Minibinder variants against a Bacteroidota transposase IS200-like domain-containing protein

Target sequence (possibly one domain of the protein): MQYEPIRSDQYYHIYNQGNNGEDIFVEGRNYAYFLRLMYKYLDAISDIYAYCLLKNHFHIVLKFNENVADKVISQKLSNLFNSYAKAINKAYERTGSLFRDRFRRKRIEDENYLKNLIVYVHLNPEHHGFTNDFRRYKYSSYSSYLSDLPSKLDREFILGLFEDRSNFVHAHLNKKMELEKSLTLE

Starting binder, 63 residues: MKLKINGDAPALFSALNEMENPPKTEEEFKKAVREIAPDADDEELSELFKLYKEYVEREKALQ

Predicted structure:
Amino acid sequence: MQYEPIRSDQYYHIYNQGNNGEDIFVEGRNYAYFLRLMYKYLDAISDIYAYCLLKNHFHIVLKFNENVADKVISQKLSNLFNSYAKAINKAYERTGSLFRDRFRRKRIEDENYLKNLIVYVHLNPEHHGFTNDFRRYKYSSYSSYLSDLPSKLDREFILGLFEDRSNFVHAHLNKKMELEKSLTLE
Amino acid sequence: MKLKINGDAPALFSALNEMENPPKTEEEFKKAVREIAPDADDEELSELFKLYKEYVEREKALQ
Repeated sequence: MQYEPIRSDQYYHIYNQGNNGEDIFVEGRNYAYFLRLMYKYLDAISDIYAYCLLKNHFHIVLKFNENVADKVISQKLSNLFNSYAKAINKAYERTGSLFRDRFRRKRIEDENYLKNLIVYVHLNPEHHGFTNDFRRYKYSSYSSYLSDLPSKLDREFILGLFEDRSNFVHAHLNKKMELEKSLTLE
Repeated sequence: MKLKINGDAPALFSALNEMENPPKTEEEFKKAVREIAPDADDEELSELFKLYKEYVEREKALQ
């Protein structure tokens, strides 16, 4: 189940963590480098919708294009993760595996699940205690959706699913309040 | 604007602005970005620097 084959023309949640819970990102520029590699290897074969890069793990939400061979998809993902790991090992004189064994992948089967997942991914920095305010976390795609700055994210498609930016923001705030209530109303 | 840096400008700008010595000149900015994207187009980097300066000013206003 956790390692189902990745197929073209499907939406996926792709995620992993550092080996032994170790940090994947050592300093600020590492986040930008990971994103550069992510777009370098994946942009031509997918539409990328969301990401969250945390000190010791990451989340990516995307759809692979129609008619892309399974081998090409797996090769591009391997290129991304291996290139990043090699660069980090070299830069910080590190040896061994940076990432846990195989990355996790979960197929997204419907629009409501996709919308809920994107909200979940953006709230992840709060869930793991990296911030008290996900809106200020700089290495998730949330701030890119509120920005006019250029991005390779397919922001228009996702905002369209929420109808507009206001509804997008509201969905995140409502989910945050739901989770806070479930933790405190016992 | 259609930039070909294969990235997400908000995240790039955050990373640069959080450096111990954030770039202040166009030359410093281009050097820093080329460490991340060595093949970045010079004309694109010049346009991106204009956006970076605006980003930095907006971040100061929010502090």

The site combined a helical face of the target, including Ala32, Tyr33, Arg36 and Tyr39, with Tyr51 on a strand and a stretch from Lys138 to Lys152 that was largely loop. The binder's N-terminal loop and helix 1 lay along that stretch, where its helix 3 also made contact. Its helix 2 and the following loop met the helical face.

All structures and effects on binding described here came from computation, not from experiment. Each variant was compared with its parent, the best design up to that point, and every swap was in the binder.

Variant 1. L3Y+D8Y was a far poorer predicted binder than the starting design. In the parent's N-terminal loop, Leu3 rested on target Pro150, and Asp8 hydrogen-bonded to target Tyr51, Ser144 and Ser151. The variant could not be placed reliably on the target. A small carboxylate suits a cluster of hydroxyls, so a bulky, neutral tyrosine at position 8 plausibly did not fit, although neither swap was tested alone.

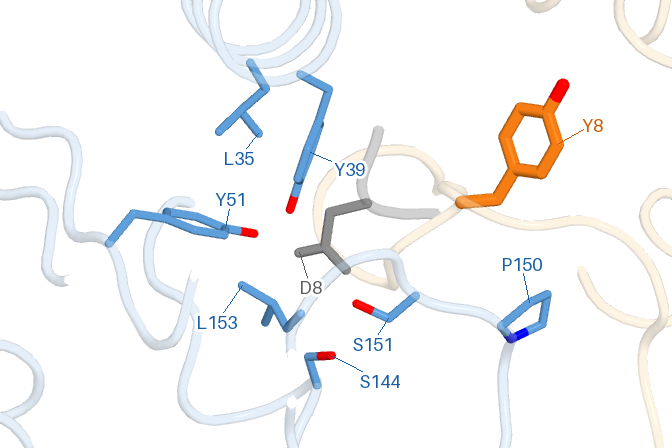
D8Y, with the old side chain in gray, the new one in orange and target residues, including Tyr51, Ser144 and Ser151, in blue. Each close-up shows one of several predicted models, with close polar atoms joined by dashes; the text counts only contacts that most of the models share.

Variant 2. N6Q+G7L gave a predicted gain and became the parent. In the same loop, the longer Gln6 kept Asn6's contact with target Tyr39 and also reached Lys40. Leu7 lay against target Arg36, whereas Gly7 had made a backbone hydrogen bond with target Lys152. Binder Asp8 gained contact with target Leu35 and Tyr39 but lost its bond to Ser144, and binder Glu18 lost its salt bridge to target Lys138. Broader packing against the helical face may have outweighed the lost polar contacts.

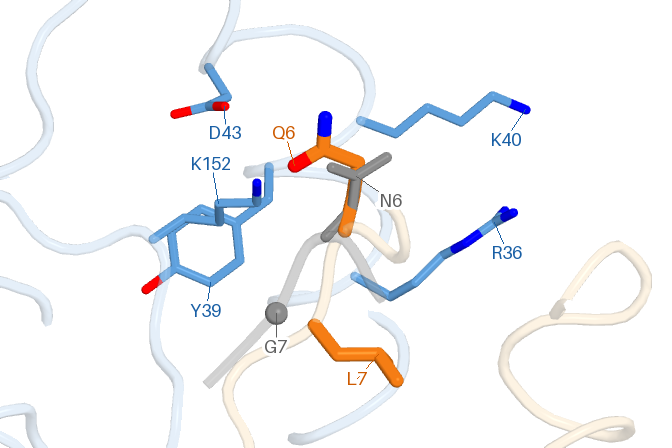
N6Q+G7L beside target Arg36, Tyr39, Lys40, Asp43 and Lys152.

Variant 3. I5M+E18K brought a large predicted loss. Binder loop position 5 only grazed target Lys152 with either side chain. In helix 1, Glu18 had hydrogen-bonded to target Tyr139, while Lys18 hardly reached that residue or Lys138. The missing bond and a positive charge brought near a target lysine were the likelier causes.

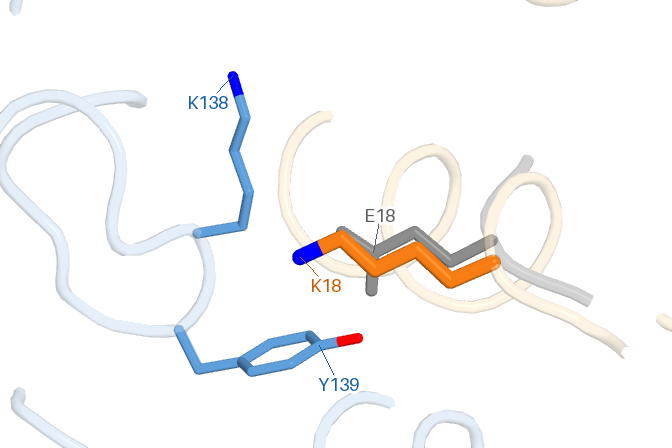
E18K with target Lys138 and Tyr139.

Variant 4. L3Q+I36H was expected to hurt badly. The parent's Leu3 sat on target Pro150, with a backbone hydrogen bond to Lys152, and its Ile36 in helix 2 nestled against target Ala32, Tyr33 and Arg36. No dependable bound arrangement emerged for the variant. Both swaps put polar groups where hydrocarbon had done the packing, so either could have been responsible.

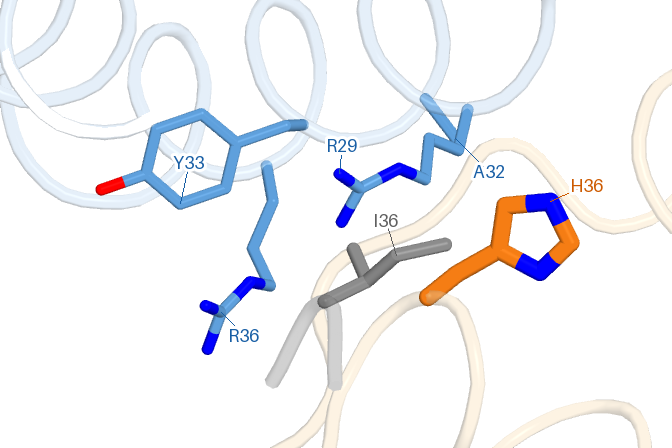
I36H among target Arg29, Ala32, Tyr33 and Arg36.

Variant 5. E18Y+L51F made a much poorer predicted binder. Tyr18 leaned on target Lys138 but lacked Glu18's hydrogen bond to target Tyr139. In helix 3, Leu51 had covered target Leu149 and Pro150, whereas the larger Phe51 met only Leu149. The salt bridge from binder Glu59 to target Lys138 also went, as did binder Asp8's contact with target Leu35. The added bulk seemed to loosen the fit.

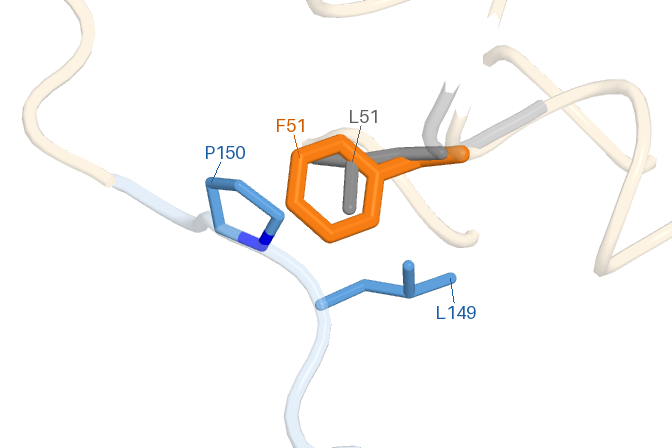
L51F next to target Leu149 and Pro150.

Variant 6. With L12I+F13R, the predicted loss was large. In the parent's helix 1, Leu12 only brushed target Ala32, while Phe13 lay against target Leu149. The variant's position on the target was uncertain. Putting a charged arginine opposite a leucine probably spoiled a hydrophobic contact, and the beta-branched isoleucine may also have suited the helix less well.

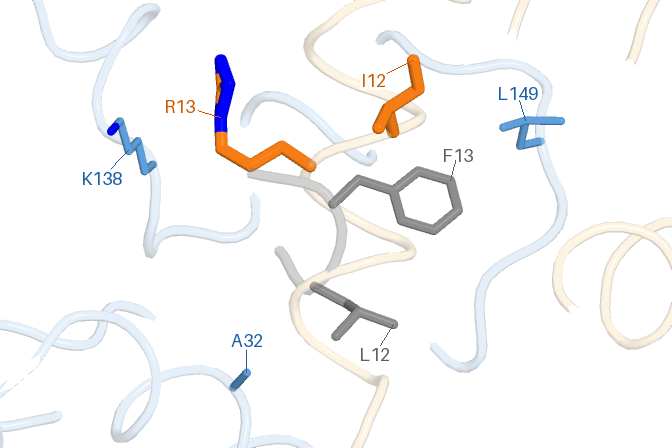
L12I+F13R with target Ala32, Lys138 and Leu149.

Variant 7. D8W+A11I was also a far poorer predicted binder. Binder Asp8 had been tucked against target Leu35, Tyr39 and Tyr51, hydrogen-bonding to Tyr51 and Ser151, while Ala11 in helix 1 made only glancing contacts. There was no trustworthy model of the new complex. Tryptophan was probably too large for the aspartate's niche and could not accept its hydrogen bonds. The share due to Ile11 remained unknown.

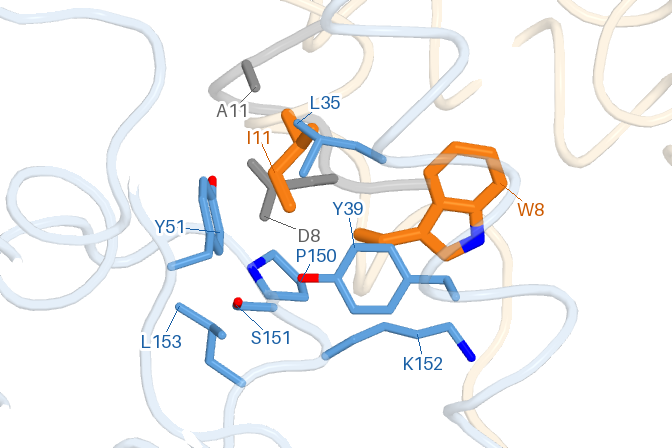
D8W+A11I near target Leu35, Tyr39, Tyr51 and Ser151.

Variant 8. Q6K+I36W was expected to hurt considerably. Lys6 kept the contact with target Tyr39 but exchanged Lys40 for Asp43 and Lys152. Trp36 retained target Tyr33 and Arg36 and added a backbone hydrogen bond to the latter, yet lost Ala32. Target Arg36 also lost its salt bridge with binder Asp39 and its contact with binder Leu7. Polar contacts regained elsewhere did not compensate, perhaps because the large indole disturbed the fit against the helical face.

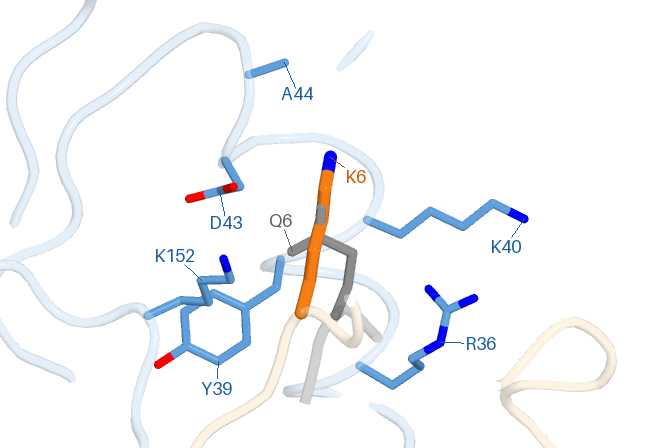
Q6K with target residues including Tyr39, Lys40, Asp43 and Lys152.

Variant 9. S14E+I36L led to a large predicted loss. Leu36 kept only target Tyr33, giving up Ala32 and Arg36, which suggested that isoleucine's shape mattered as well as its hydrophobicity. In helix 1, Glu14 touched target Lys138 as Ser14 had, but that lysine's salt bridge switched from binder Glu59 to Glu18. Either change could have contributed.

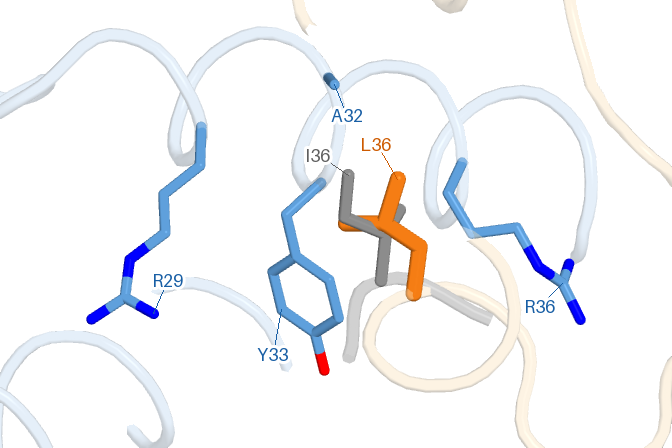
I36L facing target Arg29, Ala32, Tyr33 and Arg36.

Variant 10. L3S+F13M was a poorer predicted binder than the parent. Ser3 lost both Leu3's packing against target Pro150 and its backbone hydrogen bond to target Lys152, which it now only skimmed. Met13 preserved Phe13's contact with target Leu149, and binder Ala9 joined it there. The contacts pointed mainly to position 3, where serine was probably too small and polar to cover the proline ring.

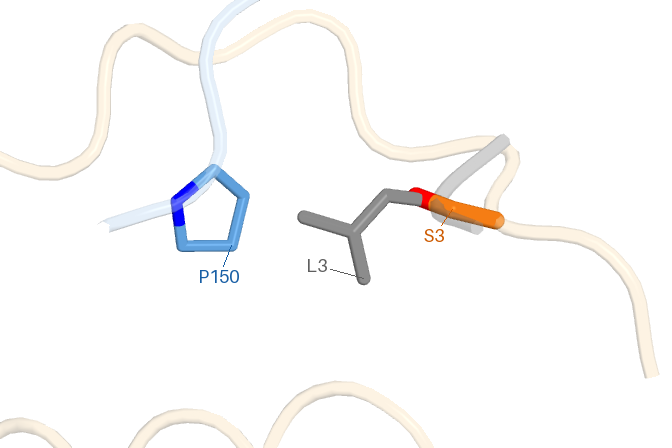
L3S beside target Pro150.

Variant 11. Q6E+P10L left predicted binding about unchanged, and the parent was kept. Glu6 held the same contacts with target Tyr39 and Lys40 as Gln6, though its negative charge came close to target Asp43. Near the start of helix 1, Leu10 kept Pro10's contact with target Leu149 and traded Ser144 for Ser143. Binder Asp8 lost some packing but retained its hydrogen bonds. Both swaps appeared to be tolerated, unless their effects cancelled.

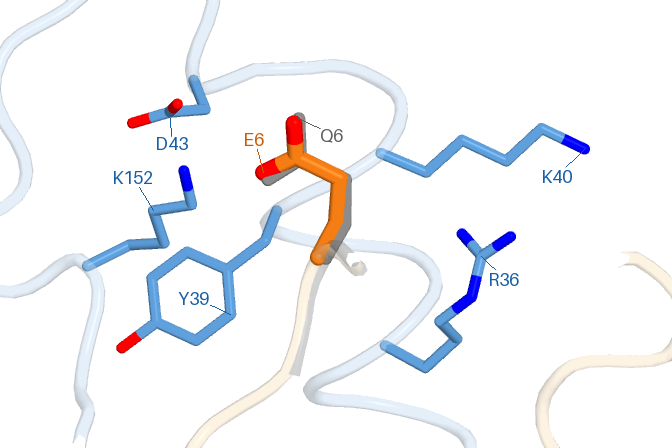
Q6E among target Arg36, Tyr39, Lys40, Asp43 and Lys152.

Variant 12. For D8R+P10A, the result was a large predicted loss. In the parent, Asp8 bonded to target Tyr51 and Ser151, and Pro10 rested against target Ser144 and Leu149. How the variant would sit could not be established. Arginine reversed the charge and lengthened the side chain at position 8, which seemed the likelier problem, since Pro10 had been replaced without evident cost in variant 11.

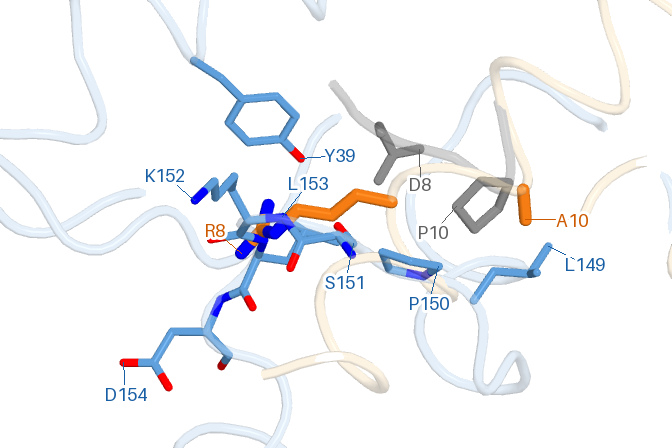
D8R+P10A laid onto the parent's pose, with target residues including Tyr39, Leu149, Pro150 and Ser151.

Variant 13. E18R+P38L produced a much poorer predicted binder. Arg18 lay against target Lys138 and Tyr139 without Glu18's hydrogen bond. In the loop after helix 2, Pro38 had grazed target Arg36, and Leu38 found no lasting contact. Contacts in the binder's N-terminal loop also shifted, with Leu7 replacing Leu3 as the backbone partner of target Lys152. The charge reversal may have hurt, as may the loss of a loop-stiffening proline.

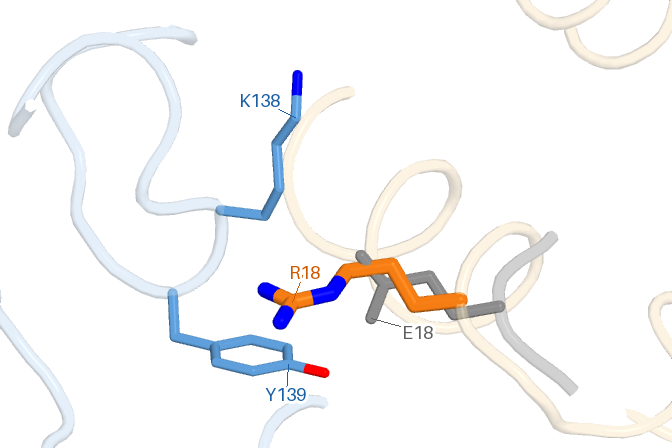
E18R alongside target Lys138 and Tyr139.

Variant 14. D8Y+A15M was expected to hurt severely. The parent's Ala15, in helix 1, had lightly touched target Gly28, Arg29, Ala32 and Tyr139, so methionine may have lacked room. Tyr8 removed the carboxylate that had bonded to target Tyr51 and Ser151. As with each earlier replacement of binder Asp8, the prediction gave no convincing placement on the target.

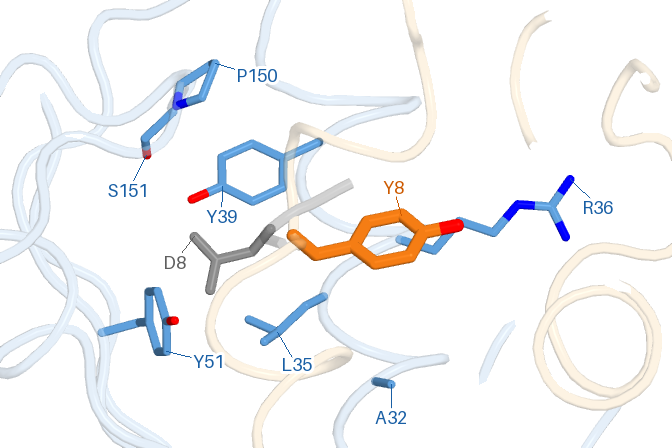
D8Y with target residues including Leu35, Tyr39, Tyr51 and Ser151.

Variant 15. Q6E+S14D came out as a predicted loss. Glu6 again kept target Tyr39 and Lys40, and Asp14 touched target Tyr139 as well as Lys138. As in variant 9, target Lys138 exchanged its salt bridge with binder Glu59 for one with Glu18. Because Q6E had appeared tolerable in variant 11, the extra acid at position 14 was the stronger suspect, though it was not isolated.

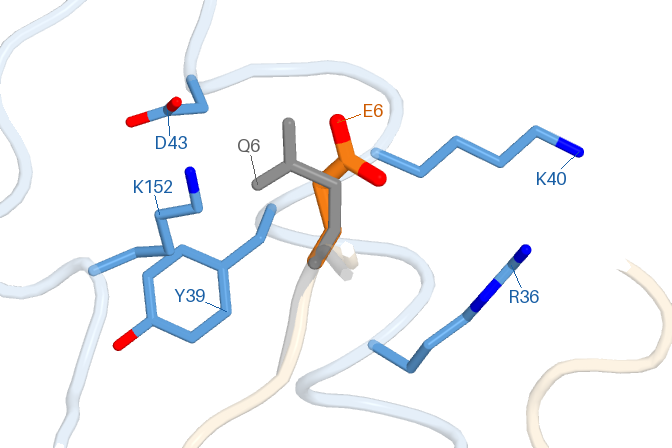
Q6E near target Arg36, Tyr39, Lys40, Asp43 and Lys152.

Variant 16. L3F+A11P was a better predicted binder, and both swaps were kept. Phe3 preserved Leu3's contact with target Pro150 and its backbone hydrogen bond to target Lys152. Where Ala11 had made only faint contacts, Pro11 settled against target Leu35 and Tyr139. Binder Asp8 regained its bond to target Ser144 and pressed against Ser151 while leaving Leu35, and binder Leu7 left target Arg36. Proline is often accommodated in a helix's first turn, and its ring may have filled a small gap, but the gain belonged to the pair.

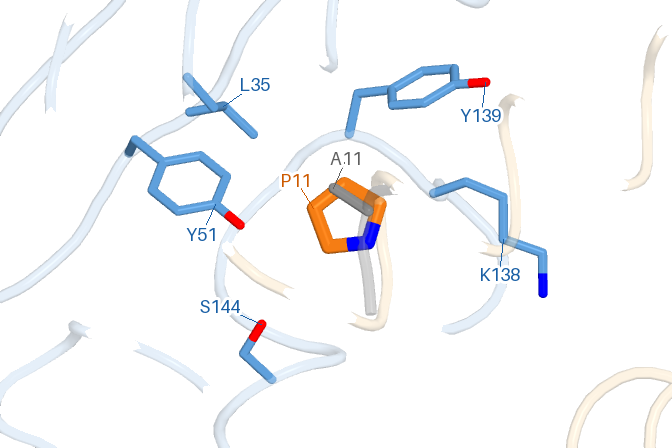
A11P among target Leu35, Tyr51, Lys138, Tyr139 and Ser144.

Variant 16 was the best design overall. It carried L3F+N6Q+G7L+A11P, had a confidently modelled interface and was a far better predicted binder than the starting design.

Final binder sequence: MKFKIQLDAPPLFSALNEMENPPKTEEEFKKAVREIAPDADDEELSELFKLYKEYVEREKALQ

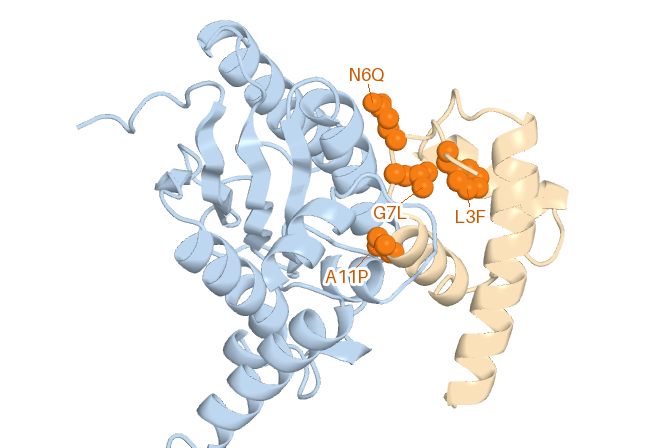
The whole final complex, with the target in pale blue, the binder in pale orange and the side chains changed by L3F+N6Q+G7L+A11P as orange spheres.

What the predictions favored

Since swaps always came in pairs, the preferences at single positions were inferences. The clearest was for a small acid at binder position 8, hydrogen-bonded to target Tyr51, Ser144 and Ser151. Around it, the predictions favored hydrophobic cover for target Leu149 and Pro150, supplied by binder Phe3, Ala9, Pro10, Phe13 and Leu51, and a compact proline at position 11 against target Leu35 and Tyr139.

On the helical face, they favored a beta-branched isoleucine at binder position 36 against target Ala32, Tyr33 and Arg36, and glutamine at position 6 along target Tyr39. Binder Glu35, Asp39 and Glu59 formed salt bridges with target Arg29, Arg36 and Lys138, respectively, although these acids were never varied. Near target Lys138 and Tyr139, the preferred binder residues were a small, neutral Ser14 and a hydrogen-bonding Glu18.

The binder changes to avoid, on these predictions, were bulky or positive residues at position 8, basic or aromatic residues at 18, an acid at 14, and polar or charged replacements at 3 and 13. Even hydrophobic replacements at 36 and 51 accompanied large predicted losses, suggesting that this target needed a matching shape more than added bulk.